The target is a bacterial thiamine-binding protein domain-containing protein.

Target sequence: MKVIVDFCLVPIGVGVSVSKYIAECEKILAEAGLKTQLHAYGTNIEGDWEDVFKAIQRCHERVHEMGAPRISSTIRLGTRTDREQTMEDKVRSVQEKLQVT

Starting nanobody, numbered sequentially along its chain: EVQLVESGGGLVQAGGSLRLSCAASGFTGIVLITDWYRQAPGKQRVVVASIFGDGETDYSNSVKGRFTISRDNAKNTVYLQMNSLKPEDTAVYYCAAAELGPDGQSKLYWGQGTQVTVSS

Backbone model:
């Protein structure tokens, strides 16, 4: 089953600079072969349900290994069965509706 | 196209030193992290040192205090200074880099590897 996820991982107890933890997470997602789109508040991820959630678990394990004692993650996910949709299709669909005369 | 080219490997006696170089070209986005990995015969490839875009570094416990990762931005080159080498450090060493592309997608690139052999 294909899933599109908006993933935000927040390490807790590591001070104010979190960019290295985000960099490691982006590397893990790329290594897993997942399609990603980094944005201001998280990363959109597209892939098979099991592959996406395995990669998210690996992000938690790695960030803990790097010294974060706690992690808070927010995951917004969507699936659909009536047709295939990609991250690009979601943006294009909104753009087309805005062009209605 | 992105290319990572390692050099500086070779044969060295235990207690000796080597400096590996990873020359990079072709990035169009931001390099988030550059790693040195190693793969010993019959073993899985493991990370030994990392340098992040802001210059922060991280090391595996097996190499802390002996290896130093650094970057020369003018040459687009990341180095691994390996001191106090042990036979257990014998491996193929790989450079890898994670890029955040201008499209916002992240990609991981690998070099070809360079052999390091430490004799007693």
């Amino acid at each position: 089953m294909k899933v599109i996820v908006d993933f935000c991982l927040v390490p807790i107890g590591v001070g104010v600079s979190v960019s290295k933890y985000i960099a490691e997470c982006e590397k893990i997602l790329a290594e897993a072969g997942l399609k990603t789109q980094l944005h201001a508040y998280g990363t959109n991820i597209e892939g098979d349900w099991e592959d996406v959630f395995k990669a998210i678990q690996r992000c938690h394990e790695r960030v803990h290994e790097m010294g974060a004692p706690r992690i808070s993650s927010t995951i917004r996910l969507g699936t659909r069965t009536d047709r295939e949709q990609t991250m690009e299709d979601k943006v294009r669909s909104v753009q087309e509706k805005l062009q209605v005369t | 196209e992105v290319q990572l080219v390692e050099s500086g490997g070779g044969l060295v006696q235990a207690g000796g030193s080597l400096r590996l170089s990873c020359a990079a070209s072709g990035f169009t986005g931001i390099v988030l992290i550059t790693d040195w990995y190693r793969q010993a015969p019959g073993k899985q490839r493991v990370v030994v040192a990392s340098i992040f875009g802001d210059g922060e570094t991280d090391y595996s416990n097996s190499v802390k205090g002996r290896f130093t990762i650094s970057r020369d931005n003018a040459k687009n080159t990341v180095y691994l200074q390996m001191n106090s080498l042990k036979p257990e450090d014998t491996a193929v060493y790989y450079c890898a880099a994670a890029e955040l592309g201008p499209d916002g997608q992240s990609k991981l690139y690998w070099g070809q590897g360079t052999q390091v052999t430490v004799s007693s």

Every structure and every change in binding described here is computed, not measured.

What happens when A98Q puts a glutamine into the binder's CDR3?

Prediction: The design is far less likely to bind. The original alanine rests against target K27, and with glutamine in its place the model finds no reliable way to dock the nanobody. A longer, polar side chain may be hard to accommodate here. The starting design remains the baseline.

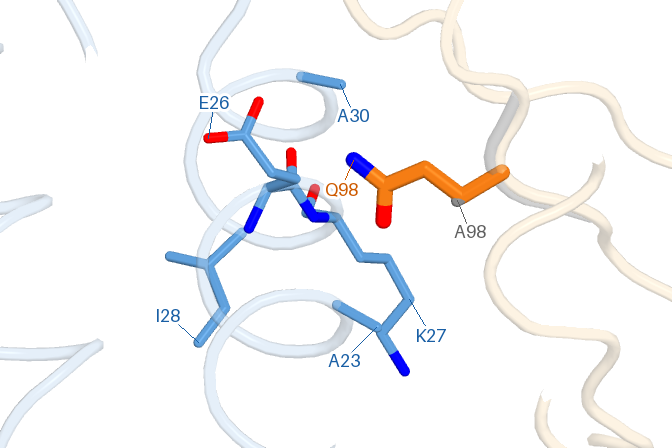
A98Q laid onto the earlier pose near target A23, E26, K27, I28 and A30, with the old side chain gray, the new one orange and target residues blue. Throughout, dashed lines are the polar contacts of just the one model drawn; a bond that most other predictions lack is treated as absent in the text.

Does I33L, which moves a side-chain branch in CDR1, make a difference?

Prediction: Binding is about as likely as before. Isoleucine lies against E24 and K27 on a target helix, and leucine keeps both contacts while also reaching A23. That extra contact brings no clear benefit, so the baseline keeps I33.

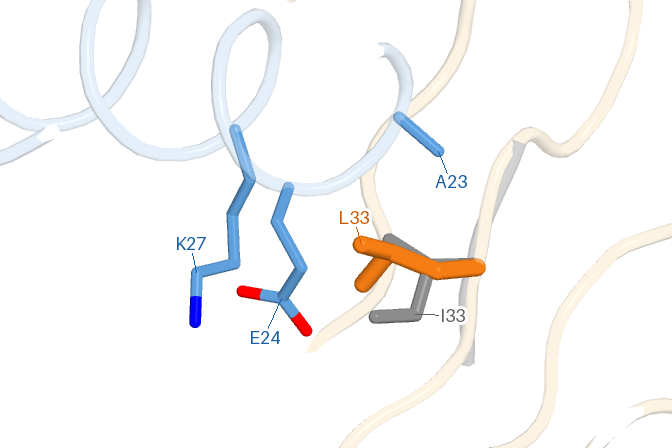
I33L beside target A23, E24 and K27.

How about shortening the same side chain with I33V?

Prediction: Again, the odds of binding hardly move. Valine holds on to target K27 but loses E24, while binder F52 in CDR2 picks up target M66. The position seems to tolerate a somewhat smaller hydrophobic residue. The substitution is not kept.

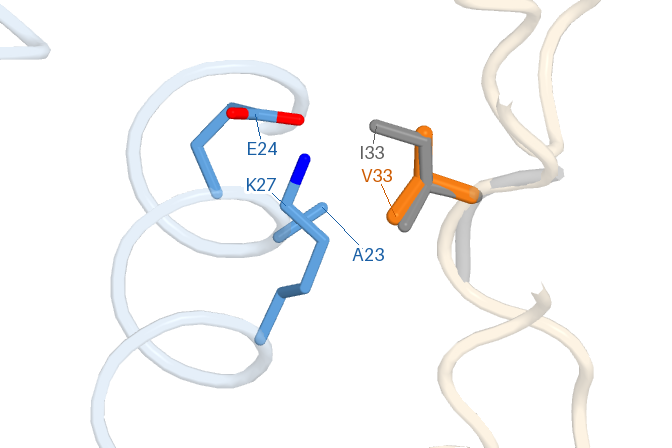
I33V beside target A23, E24 and K27.

What does D35E, a longer acid in CDR1, do?

Prediction: By the model, the design is about equally likely to bind. The binder's aspartate forms a salt bridge with target K27 but also sits near the negative charge of target E24. Glutamate keeps both relationships and adds packing against K27, while binder Q105 comes into contact with target K35. The balance of attraction and repulsion is probably little changed, and D35 stays.

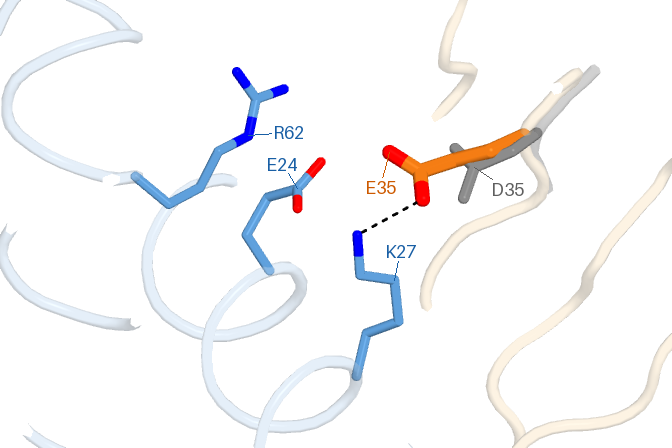
D35E with target E24, K27 and R62.

What if D35W in CDR1 is combined with L108Q in CDR3?

Prediction: Binding becomes much less likely, and the pair is dropped. No dependable complex emerges, so only the old contacts offer clues. Tryptophan cannot replace the salt bridge to target K27, and glutamine puts a polar group where leucine leaned on target E31. Either substitution, or both, could be responsible.

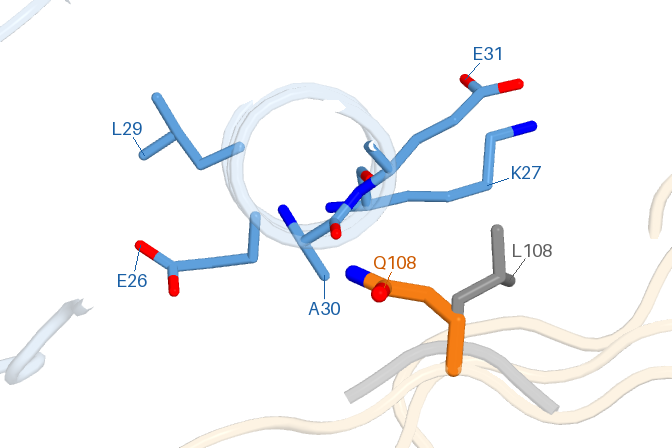
L108Q laid onto the earlier pose, with target E26, K27, L29, A30 and E31.

How does an unbranched side chain fare in CDR1, with I33M?

Prediction: This design is more likely to bind, and it becomes the baseline. Methionine covers target A23 as well as the E24 and K27 that isoleucine touched, and binder F52 trades its contact with target E24 for one with M66. Leucine reached the same residues without a gain, so the contacts alone do not explain the result. Perhaps the longer, more flexible methionine follows the helix surface more closely.

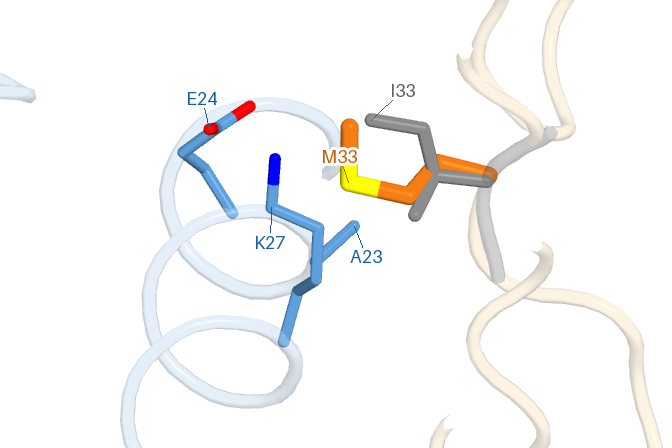
I33M against target A23, E24 and K27.

With M33 in place, what comes of A98V in CDR3?

Prediction: The model rates binding as more likely, and V98 is carried forward. Alanine touched only target K27, whereas valine also meets E26. Elsewhere, binder Q105 gains hydrogen bonds to the backbone and side chain of target T36, and binder F52 shifts back from target M66 to E24. A compact hydrophobic group plausibly fills a space that glutamine could not use.

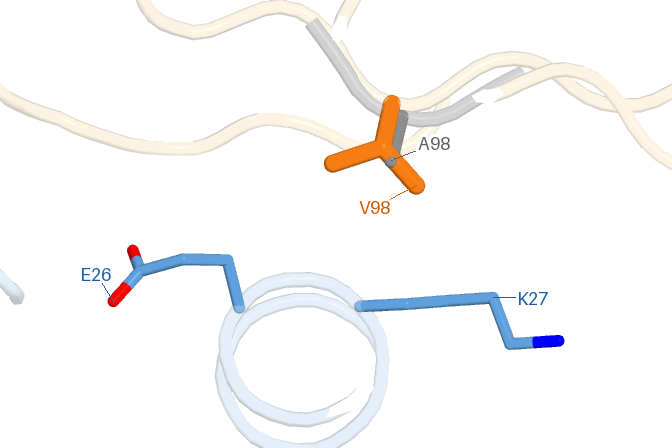
A98V next to target E26 and K27.

What is the effect of changing CDR3 with G104Y and S106N together?

Prediction: The nanobody is far less likely to bind, and the baseline stands. Binder G104 makes a backbone-to-backbone hydrogen bond with L38 on a target strand. Binder S106 nestles against target E26, hydrogen bonds to it and also makes a backbone hydrogen bond to target T36. The variant cannot be placed with confidence. Small residues may be needed for the loop to lie along the strand, though the effects of the substitutions cannot be separated.

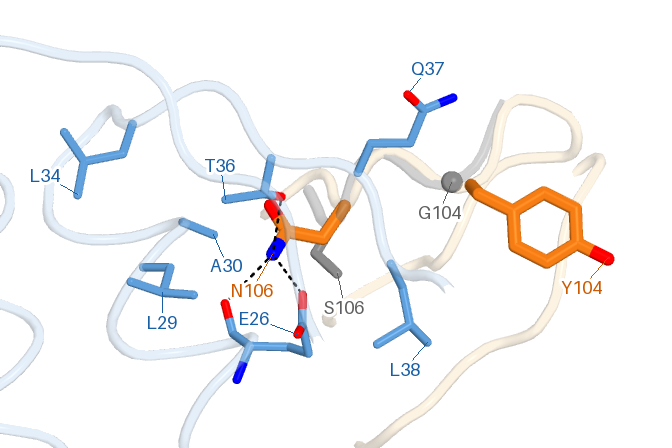
G104Y and S106N with target E26, L29, A30, L34, T36, Q37 and L38.

And E56M in CDR2, paired with V98W in CDR3?

Prediction: This pair makes binding much less likely and is set aside. Binder E56 lies against target K20 and forms a salt bridge with it, which methionine cannot do. Tryptophan is also far bulkier than the valine that fits against target E26 and K27. Lost charge pairing and crowding are both reasonable suspects, but there is no trustworthy docked structure to check them against.

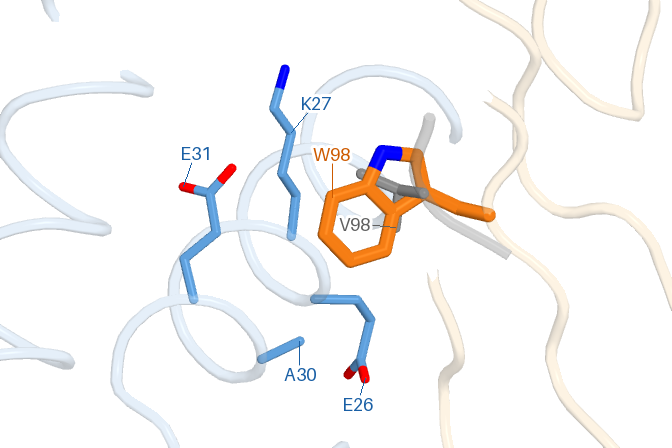
V98W near target E26, K27, A30 and E31.

What if the binder's methionine and glutamine trade places, as M33Q and Q105M?

Prediction: By the model, the result is far less likely to bind. Binder Q33 still touches target A23 and now hydrogen bonds to E24, but it gives up methionine's packing on E24 and K27. Binder M105 keeps contact with target K35 while losing glutamine's hydrogen bonds to L34 and T36. Binder S106 also loses its backbone bond to target T36, and binder D35 ends up near the like charge of target E24. Each site appears to prefer its previous chemistry, although neither is tested alone here. The baseline is unchanged.

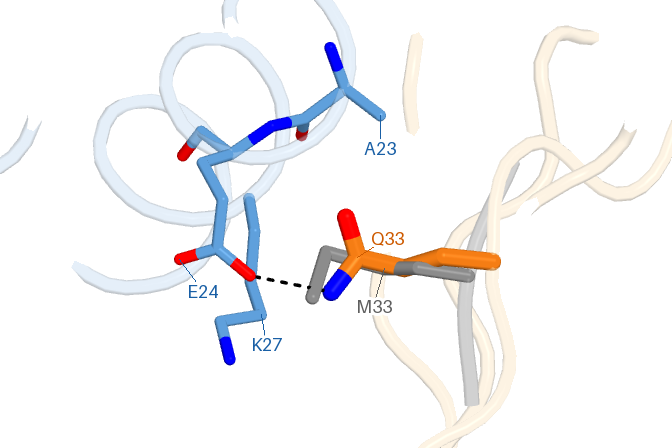
M33Q beside target A23, E24 and K27.

How does the design respond to G101L and D103S in CDR3?

Prediction: It is more likely to bind, and both substitutions join the baseline. The contacts do not show why. Binder position 101 has no steady contact with the target as either glycine or leucine, and S103 makes the same backbone hydrogen bond to target Q37 that D103 did. Replacing a glycine might stiffen the loop, or removing a negative charge might help, but neither substitution can claim the credit alone.

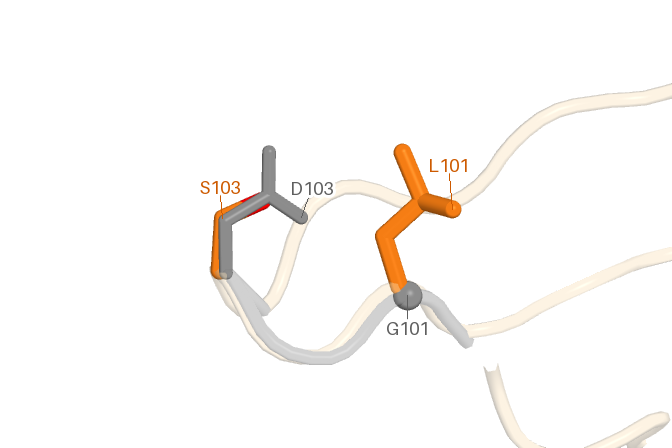
G101L and D103S, with no target residue close enough to be drawn.

What follows from trimming CDR1 with M33A?

Prediction: Binding is less likely, so M33 stays. Methionine spans target A23, E24 and K27, while alanine only grazes A23. Binder L108 gains a contact with target K27, and binder D35 again sits close to the negative charge of target E24. Alanine is probably too short to cover this part of the helix.

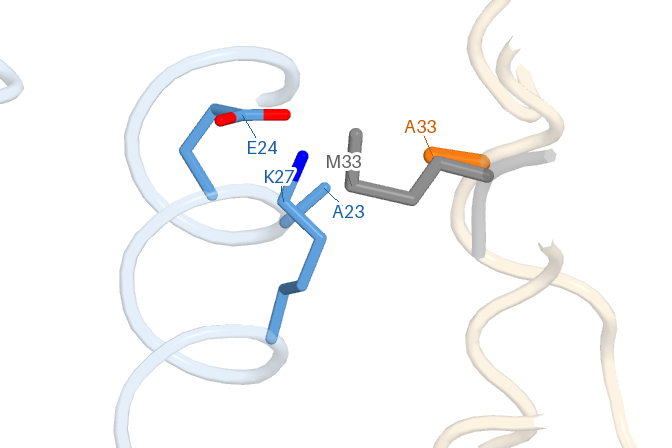
M33A with target A23, E24 and K27.

What about the neighboring CDR3 substitutions Q105Y and S106R?

Prediction: Together they leave the design far less likely to bind, and neither is kept. In the baseline, binder Q105 and S106 make hydrogen bonds that reach target E26, L34 and T36. With tyrosine and arginine, the model settles on no convincing arrangement. The larger side chains may disrupt that close polar fit, though the share due to each is unknown.

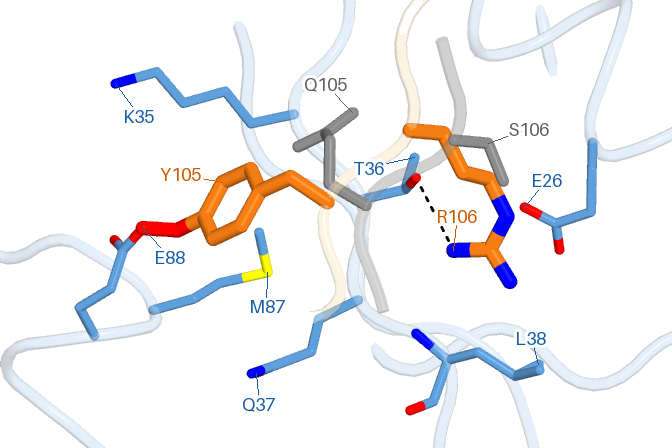
Q105Y and S106R with target E26, K35, T36, Q37, L38, M87 and E88.

Where does M33L in CDR1, together with Q105R in CDR3, lead?

Prediction: The model finds binding much less likely, and the baseline holds. Leucine touches target A23, E24 and K27, just as methionine does, although binder D35 now lies near the like-charged target E24. Arginine merely brushes target T36, losing glutamine's hydrogen bonds to L34 and T36 and its packing on K35. The visible loss is mostly at binder position 105, but that does not clear leucine.

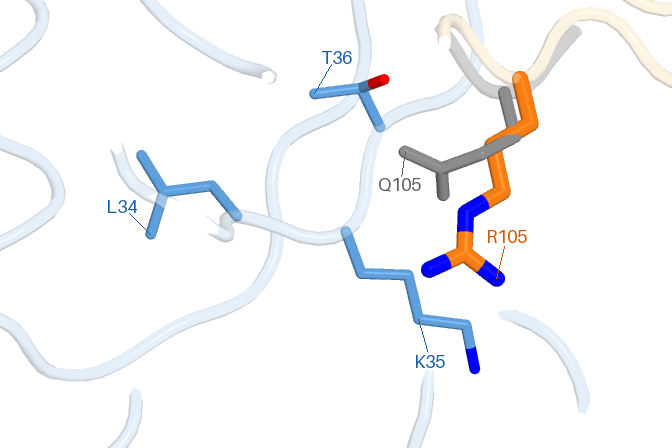
Q105R beside target L34, K35 and T36.

Does removing a methyl group in CDR1, with T34S, matter?

Prediction: The likelihood of binding stays about the same. Neither threonine nor serine at this binder position keeps a steady contact with the target, which may explain the tolerance. Binder Q105 stops packing against target K35, at no evident cost. The baseline retains T34.

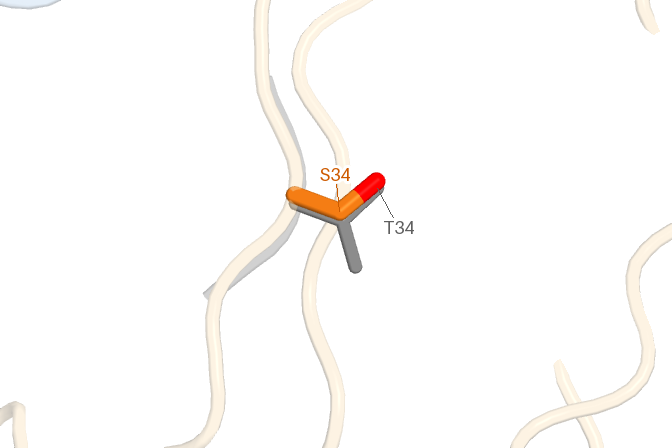
T34S, with no target residue near enough to be drawn.

What does Q105R do on its own?

Prediction: The design is less likely to bind, and Q105 stays. Arginine only skims target T36 and Q37, where glutamine hydrogen bonded to L34 and T36 and rested on K35 and T36. Glutamine's amide can both donate and accept hydrogen bonds, which probably suits this stretch of backbone better. The drop is smaller than it was with M33L included, suggesting that leucine carried a cost of its own.

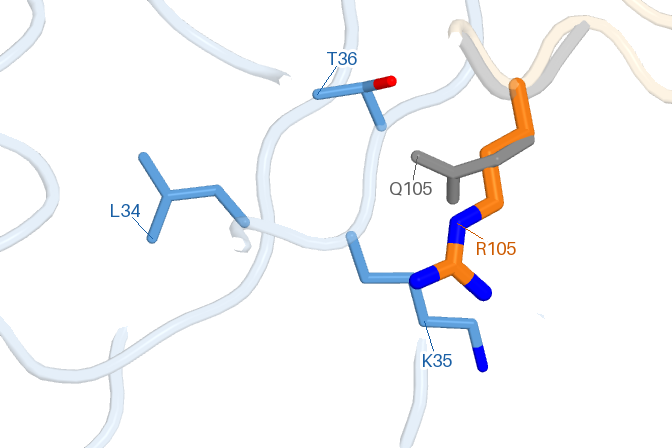
Q105R with target L34, K35 and T36.

The best design overall carries I33M, A98V, G101L and D103S. By the model it is far more likely to bind than the starting nanobody, and its predicted interface is moderately confident.

Final sequence: EVQLVESGGGLVQAGGSLRLSCAASGFTGIVLMTDWYRQAPGKQRVVVASIFGDGETDYSNSVKGRFTISRDNAKNTVYLQMNSLKPEDTAVYYCAAVELLPSGQSKLYWGQGTQVTVSS

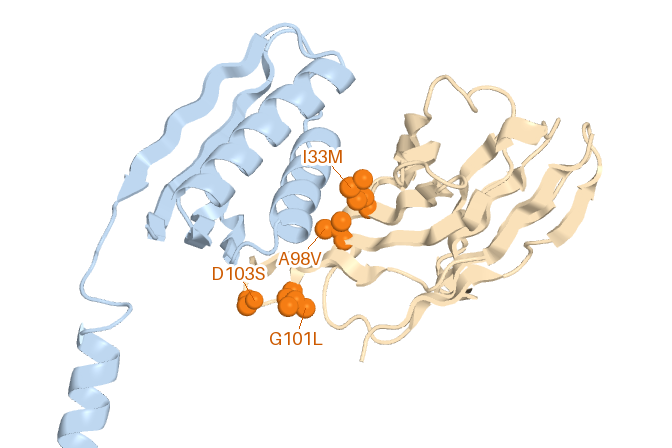
The whole final complex, with the target pale blue, the binder pale orange and side chains that differ from the start as orange spheres.

The predictions favor a binder that covers the target helix around A23, E24, E26 and K27 with hydrophobic side chains of suitable size. Methionine does best among those tried at binder position 33, with isoleucine, leucine and valine about level with one another, and alanine also behind methionine. Binder position 98 favors a compact valine over alanine and strongly disfavors glutamine. Binder L32, F52 and L108 add packing along the same helix.

Polar partners surround that patch in the modelled complex. Binder D35, E56 and D58 form salt bridges with target K27, K20 and R62, respectively, while binder Y37 hydrogen bonds to target K27 and binder D54 to target S19. Either acid serves at binder position 35. The case for keeping these charges is indirect, since D35 and E56 lose theirs only in paired substitutions and D58 is never varied.

Along target L34 to L38, the predictions favor a CDR3 that keeps its hydrogen bonds: through the backbone at binder S103 and G104, from glutamine at 105, and from a small serine at 106 that also engages target E26. Binder L100 packs against target L38, and binder L101 and S103 are favored as a pair. Arginine at binder position 105 is best avoided, and so is added bulk at 104 and 106 or tryptophan at 35 or 98, although the evidence against these bulkier residues comes only from paired substitutions.